An arginine on one of the helices is the most distinctive residue of this site on the target, an antibiotic biosynthesis monooxygenase from Bacillaceae. The binder is a nanobody, numbered sequentially rather than by an antibody scheme. All structures and outcomes here are computed, and no affinity is measured.

Target: MITINAIIKAKQGQEQALFEEMKKAVEPSQSEEGCMEYTLHRSLDDEGTFVFYETWKDETALKAHIESDHYQAYRKATADLTDSRTVHKLQKV

Starting nanobody: DVQLQASGGGSVQAGGSLRLSCVASQNVSSFLIIGWYRQVPGSQRERVALIFRDVTDYAGSVEGRFTISRDNAKNSIYLQMNNLKPEDSAVYYCRAEGFNIYWGQGTQVTVSS

The predicted pose of the binder on its target:
Amino acid sequence: MITINAIIKAKQGQEQALFEEMKKAVEPSQSEEGCMEYTLHRSLDDEGTFVFYETWKDETALKAHIESDHYQAYRKATADLTDSRTVHKLQKV
Amino acid sequence: DVQLQASGGGSVQAGGSLRLSCVASQNVSSFLIIGWYRQVPGSQRERVALIFRDVTDYAGSVEGRFTISRDNAKNSIYLQMNNLKPEDSAVYYCRAEGFNIYWGQGTQVTVSS
């Protein structure tokens, strides 16, 4: 079981656009066989910071997600909207 | 951590050419998106050219004049800039995206009329 925290900060002025594109990835990702959780969070302290909180069954499920059409579409659509991405790949202890 | 080292900037007259290089500290084939951005003082960085998988995408202002390419054996990406114009003057940054976004330190391009 693999936990992902993807912390994504919008370029100045692109906060709403980034949010809208990230929202599009939620439902398709939740529908993947190996997806145990996939939720979008908005920072209460920073208008332009968003977080995907994800749980995947195993590495095979995570790889299938990264290779999916909806993941790649979301990454392409957000490339020009995103100032930074910080992703933590975690194991529950 | 990924390090990106950009080089190849300089001064050139309008109509001239330059080739930018960016060397990555890891295999460039491992990134989902690689590309070049540029910035003039007082503005945000703007996209110049990207490679997404095997598909290239160019800003309209440079299409037909600039070519992005990569050499996986050298862990490098390149920007060939032809028919340069004064408005192409900027600091050019390479950018690589996997799980994280990585930026190079930029290289200055100056085009004089």

That arginine, Arg75, meets the nanobody's CDR1 and CDR3. CDR3 also follows the target strand from Ser84 to Val87, CDR2 covers Gln72 and Lys76, and the framework reaches Asp80. Mutated residues are always the nanobody's, and their partners the target's. Each trial is compared with the incumbent, the best design so far.

## Trial 1

In Phe52→Tyr + Phe99→Ile, the first phenylalanine (CDR2) rests on Gln72 and Lys76, while the second (CDR3) contacts Ile66 and Val87 and hydrogen-bonds to Arg85 through its backbone. The pair is computed to be unfavorable. No reliable binding geometry emerges, leaving the cause open.

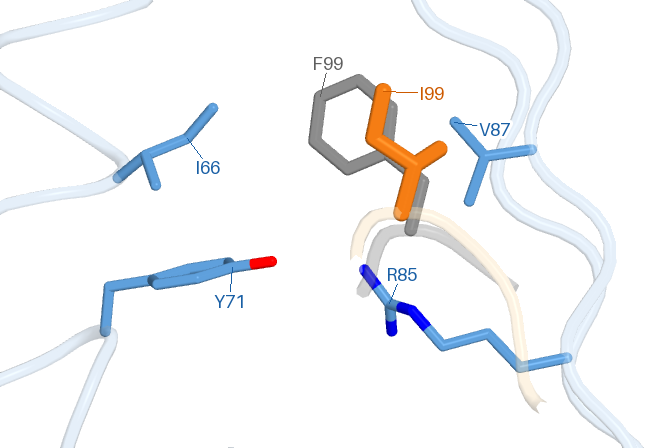
Phe99→Ile near Ile66 and Val87, with the old side chain gray, the new one orange and target residues blue. In every panel, a dashed line is a polar contact in that particular model; the text goes by what most predictions agree on, which may be fewer bonds.

## Trial 2

Phe99→Tyr + Asn100→Phe alters the same ring and its neighbor, which hydrogen-bonds to the Val87 backbone. The computed effect is strongly unfavorable. The complex is again uncertain; a hydroxyl may suit the nonpolar patch poorly, but either mutation could be responsible.

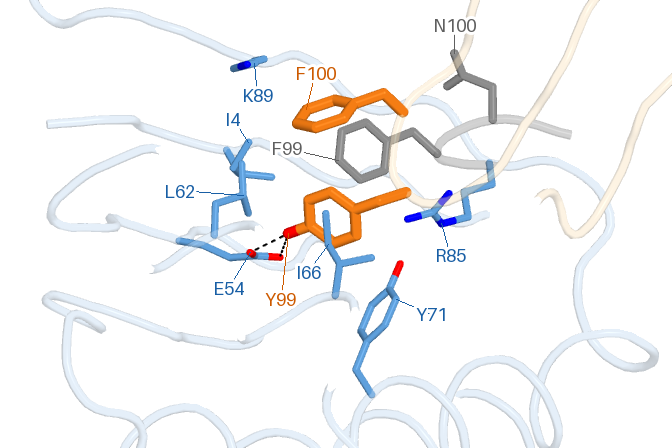
Phe99→Tyr + Asn100→Phe near Leu62, Ile66 and Lys89.

## Trial 3

Arg53→Leu + Gly98→Trp replaces a CDR2 residue hydrogen-bonded to Gln72 and a CDR3 glycine whose backbone bonds to Arg75. This is computed to be strongly unfavorable, and no dependable model remains to explain why.

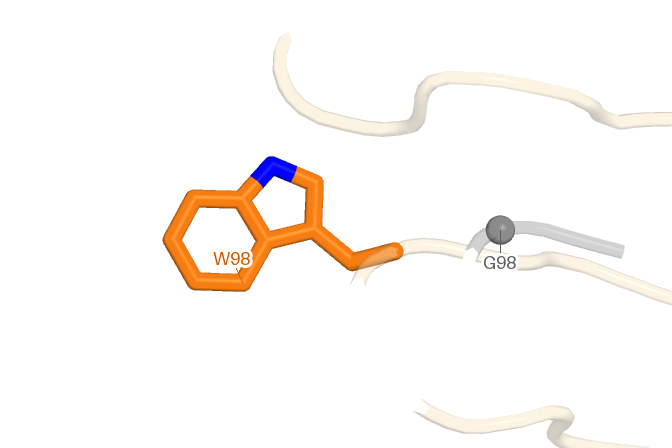
Gly98→Trp, with no target residue close enough to draw.

## Trial 4

Gly98→Val changes only the glycine bonded to Arg75. Even alone, it is computed to be strongly unfavorable, and the nanobody cannot be placed with confidence. Valine's β-branch may restrict a backbone conformation the loop needs.

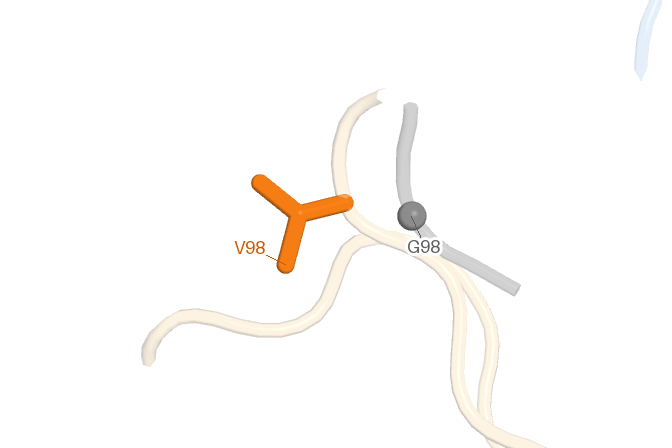
Gly98→Val, with no target residue within drawing range.

## Trial 5

Val55→Asp + Phe99→Leu pairs a CDR2 residue lacking steady contacts with the ring on Ile66 and Val87. Computed to be favorable, this design becomes the incumbent. Asp55 forms a salt bridge with Lys76, and Leu99 preserves phenylalanine's contacts. The new charge pair plausibly helps, although the mutations are not separated.

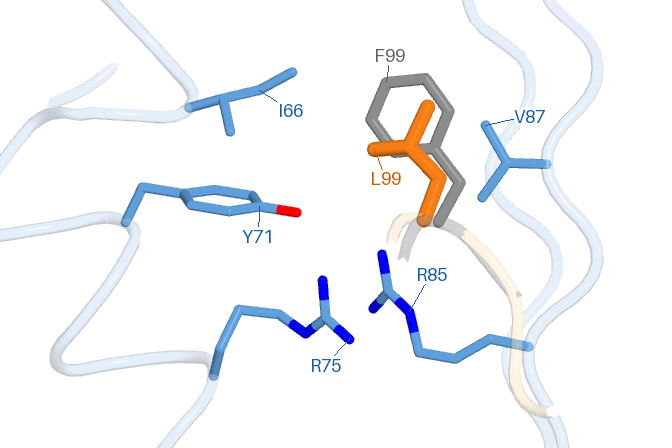
Phe99→Leu beside Ile66, Arg85 and Val87.

## Trial 6

Leu32→Ile + Ile33→Leu exchanges isomers in CDR1, where Leu32 lies against Arg75 and Ile33 only grazes Arg75 and Ala79. The exchange is computed to be unfavorable. Both new residues contact Arg75, and Ile32 adds Ile66 and Tyr71, but the nanobody's Gln44 and Arg95 lose hydrogen bonds, perhaps offsetting the extra packing.

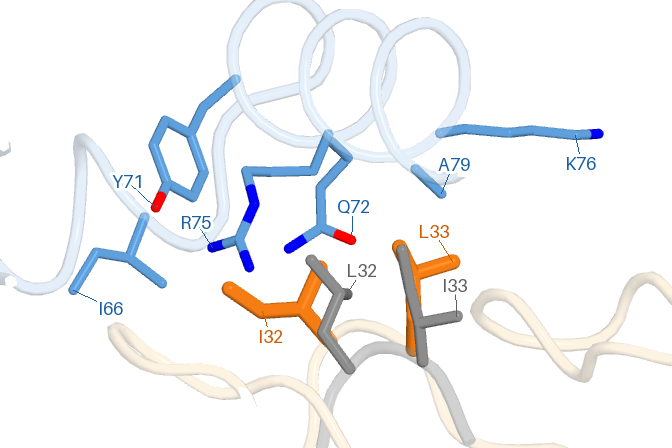
Leu32→Ile + Ile33→Leu near Ile66, Tyr71 and Arg75.

## Trial 7

Gly98→Asp returns to the glycine whose backbone engages Arg75. It is computed to be favorable and joins the incumbent. The backbone bond persists, and the nanobody's Phe52 gains contact with Arg75 while its Arg53 loosens from Gln72. A negative charge may complement this basic surface, though Asp98 makes no salt bridge.

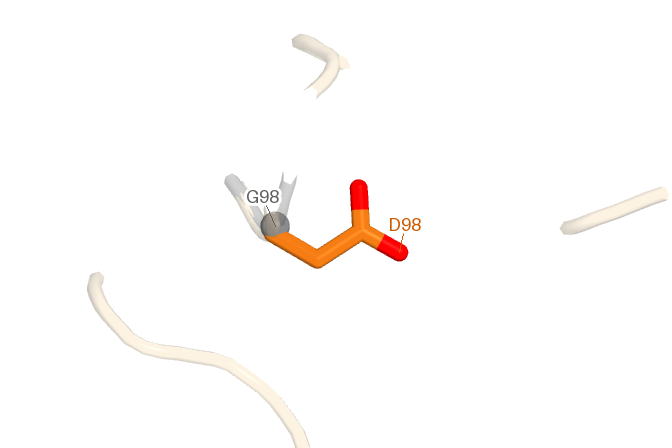
Gly98→Asp, with no target residue near enough to show.

## Trial 8

Asn100→Thr + Ile101→Trp acts along the strand, where Asn100 bonds to Val87, and Ile101 touches Thr82, Ser84 and Arg85, pairing backbones with the last. The computed outcome is strongly unfavorable. Thr100 still touches Val87 and Trp101 reaches Asp83, but both hydrogen bonds vanish, suggesting that bulk cannot replace strand pairing.

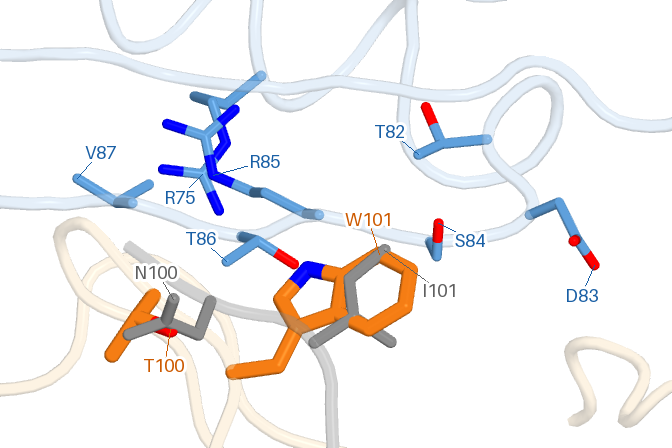
Asn100→Thr + Ile101→Trp along the strand from Thr82 to Val87.

## Trial 9

Arg53→Lys + Ile101→Leu changes a residue now only brushing Gln72 and the isoleucine paired with Arg85. The combination is computed to be favorable and is carried forward. Lys53 remains marginal, Leu101 keeps the pairing and rests on Ser84 and Arg85, and the nanobody's Tyr37 regains a hydrogen bond to Asp80. These modest differences do not reveal which mutation helps.

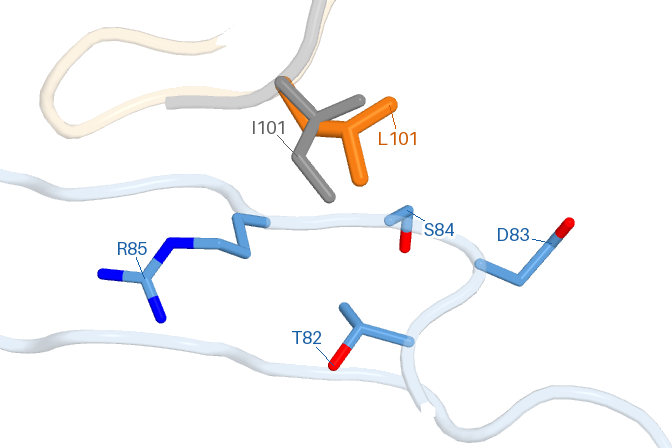
Ile101→Leu beside Ser84 and Arg85.

## Trial 10

Phe52→Ala + Asn100→Tyr removes the ring spanning Gln72, Arg75 and Lys76 and the amide bonded to Val87. Together they are computed to be unfavorable. Ala52 reaches only Lys76, and Tyr100 touches Val87 without the hydrogen bond; either loss could matter.

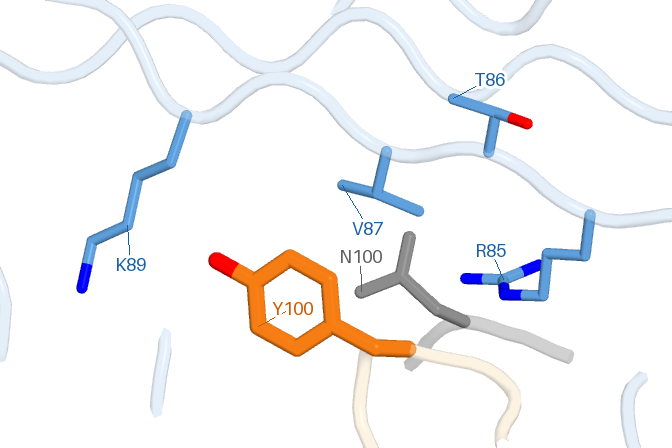
Asn100→Tyr near Val87 and Lys89.

## Trial 11

Asp55→Val + Glu97→Met neutralizes the acids bridging to Lys76 and Arg75, respectively. The change is computed to be strongly unfavorable. Val55 has no steady partner and Met97 touches Ala79 instead, probably a poor exchange for charge pairing on this basic helix.

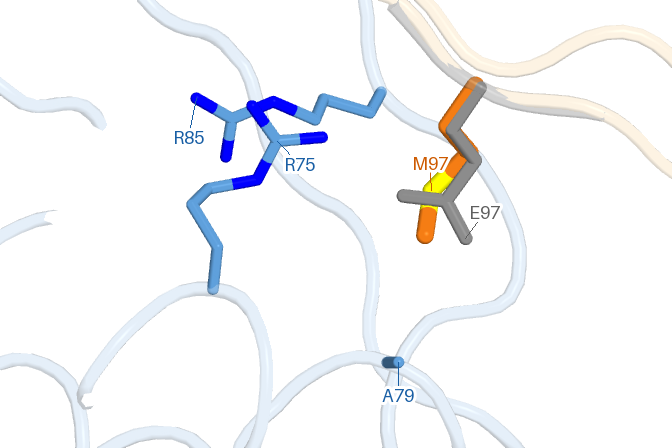
Glu97→Met near Arg75 and Ala79.

## Trial 12

Leu101→Glu puts an acid where leucine lies on Ser84 and Arg85 and pairs with the strand. This single mutation is computed to be strongly unfavorable. Glu101 hardly reaches Arg85, the pairing disappears, and the nanobody's Arg95 comes close to the like-charged Arg75. Despite the neighboring arginine, this position appears to need nonpolar packing.

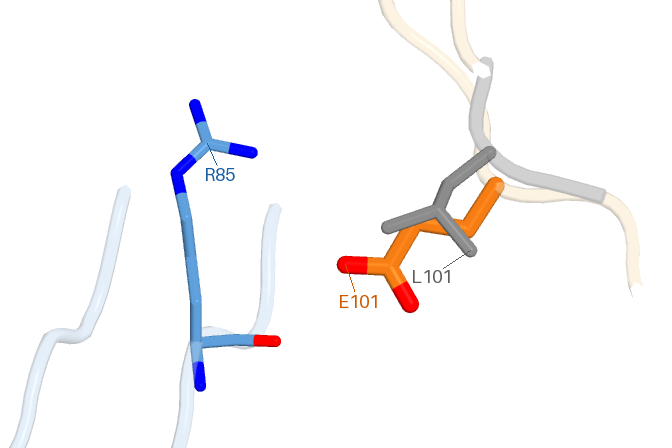
Leu101→Glu near Arg85, with the old binder laid onto the new pose.

## Trial 13

Leu50→Gly + Phe52→Met trims CDR2, where Leu50 skims Ala79 and Asp80 and Phe52 covers Gln72, Arg75 and Lys76. The computed result is unfavorable. Gly50 makes no lasting contact, Met52 misses Arg75, and the nanobody's Tyr37 releases Asp80. Thinner coverage of the helix is a likely cause.

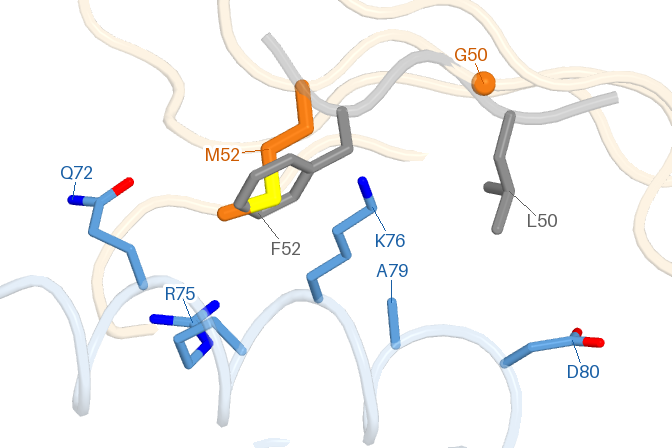
Leu50→Gly + Phe52→Met near Gln72, Arg75, Lys76 and Asp80.

## Trial 14

Leu32→Pro + Asp98→Tyr alters two partners of Arg75, one through packing and one through its backbone. The pair is computed to be strongly unfavorable. The nanobody shifts: Pro32 moves to Ile66 and Tyr71, while Tyr98 keeps the backbone bond and adds Ile66. Framework contacts with Asp80 and Gln12 are lost, which may outweigh these gains.

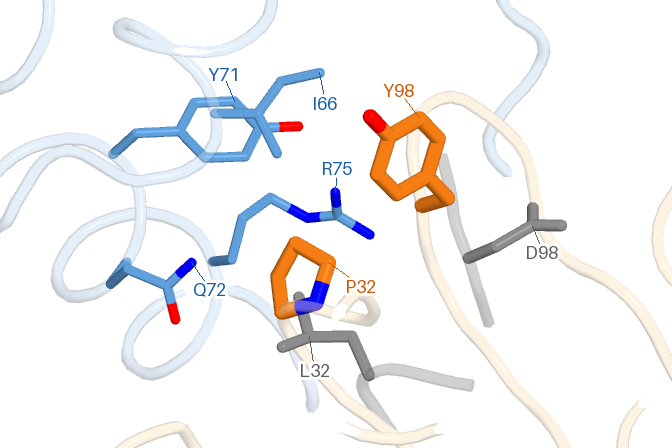
Leu32→Pro + Asp98→Tyr near Ile66, Tyr71 and Arg75.

## Trial 15

Arg95→Leu + Asn100→Phe replaces CDR3 side chains that hydrogen-bond to the target backbone, Arg95 at Ala79 and Thr82, and Asn100 at Val87. This too is computed to be strongly unfavorable. Leu95 has no steady contact, Phe100 meets Lys89, and the binding geometry shifts, suggesting that the lost bonds help position the loop.

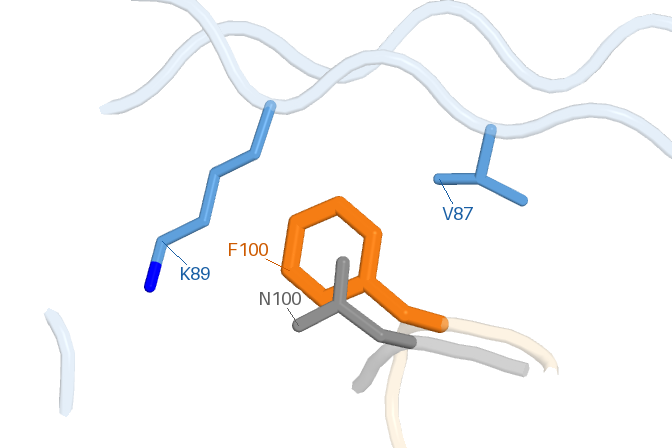
Asn100→Phe near Val87 and Lys89, with the old binder laid onto the new pose.

## Trial 16

Ile33→Ser + Asp98→Leu changes a light contact with Arg75 and Ala79 and the acid whose backbone bonds to Arg75. The design is computed to be unfavorable. Ser33 falls out of contact, while Leu98 retains the bond. Losing the negative charge may contribute, as may the smaller CDR1 side chain.

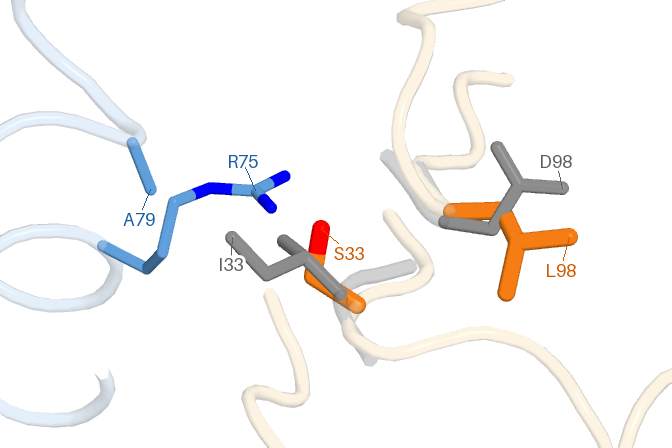
Ile33→Ser + Asp98→Leu near Arg75 and Ala79.

## Trial 17

Asp55→Val + Asn100→Arg replaces the partners of Lys76 and the Val87 backbone. The computed effect is unfavorable. Arg100 keeps the hydrogen bond and also leans on Val87, whereas Val55 has no stable contact, making the missing salt bridge the likelier cause.

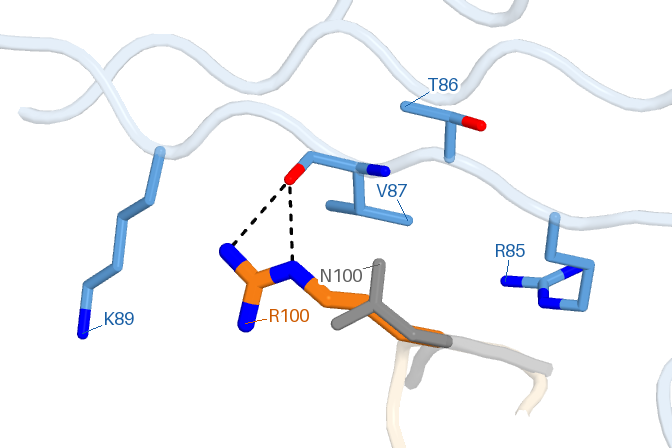
Asn100→Arg near Thr86, Val87 and Lys89.

## What the target wants

The best design is that of trial 9, carrying Arg53→Lys + Val55→Asp + Gly98→Asp + Phe99→Leu + Ile101→Leu. It is computed to be far more favorable than the start, with a confidently predicted interface.

Final nanobody: DVQLQASGGGSVQAGGSLRLSCVASQNVSSFLIIGWYRQVPGSQRERVALIFKDDTDYAGSVEGRFTISRDNAKNSIYLQMNNLKPEDSAVYYCRAEDLNLYWGQGTQVTVSS

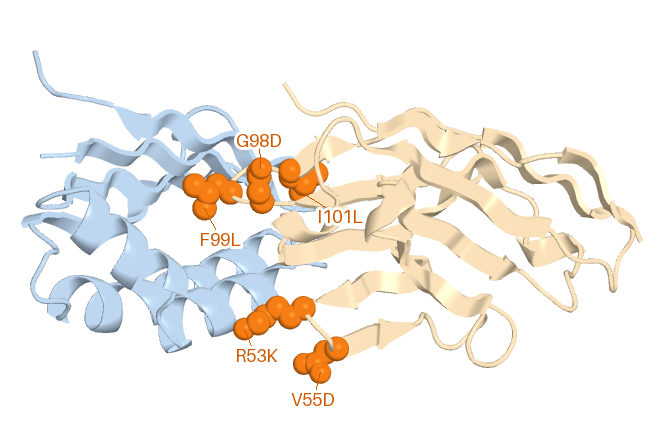
The final complex, with the target pale blue, the binder pale orange and side chains differing from the start as orange spheres.

Against the target's basic helix, the predictions favor acids at nanobody positions 55 and 97, bridging to Lys76 and Arg75, and aspartate at 98. Leu32 and the ring of Phe52 supply the packing around Arg75.

Along the target strand, they favor leucines at 99 and 101, with a hydrogen-bond donor such as Asn100 between them. The nanobody's Arg95 holds the backbone of Ala79 and Thr82, while its framework residues Tyr37 and Arg47 engage Asp80, and Arg45 and Glu46 pair with Asp83 and Lys11.

The predictions argue most directly against valine at 98 and glutamate at 101. Paired mutations also caution against aromatics at 98, 100 and 101, smaller side chains at 52, and trading salt bridges or hydrogen bonds for nonpolar contact.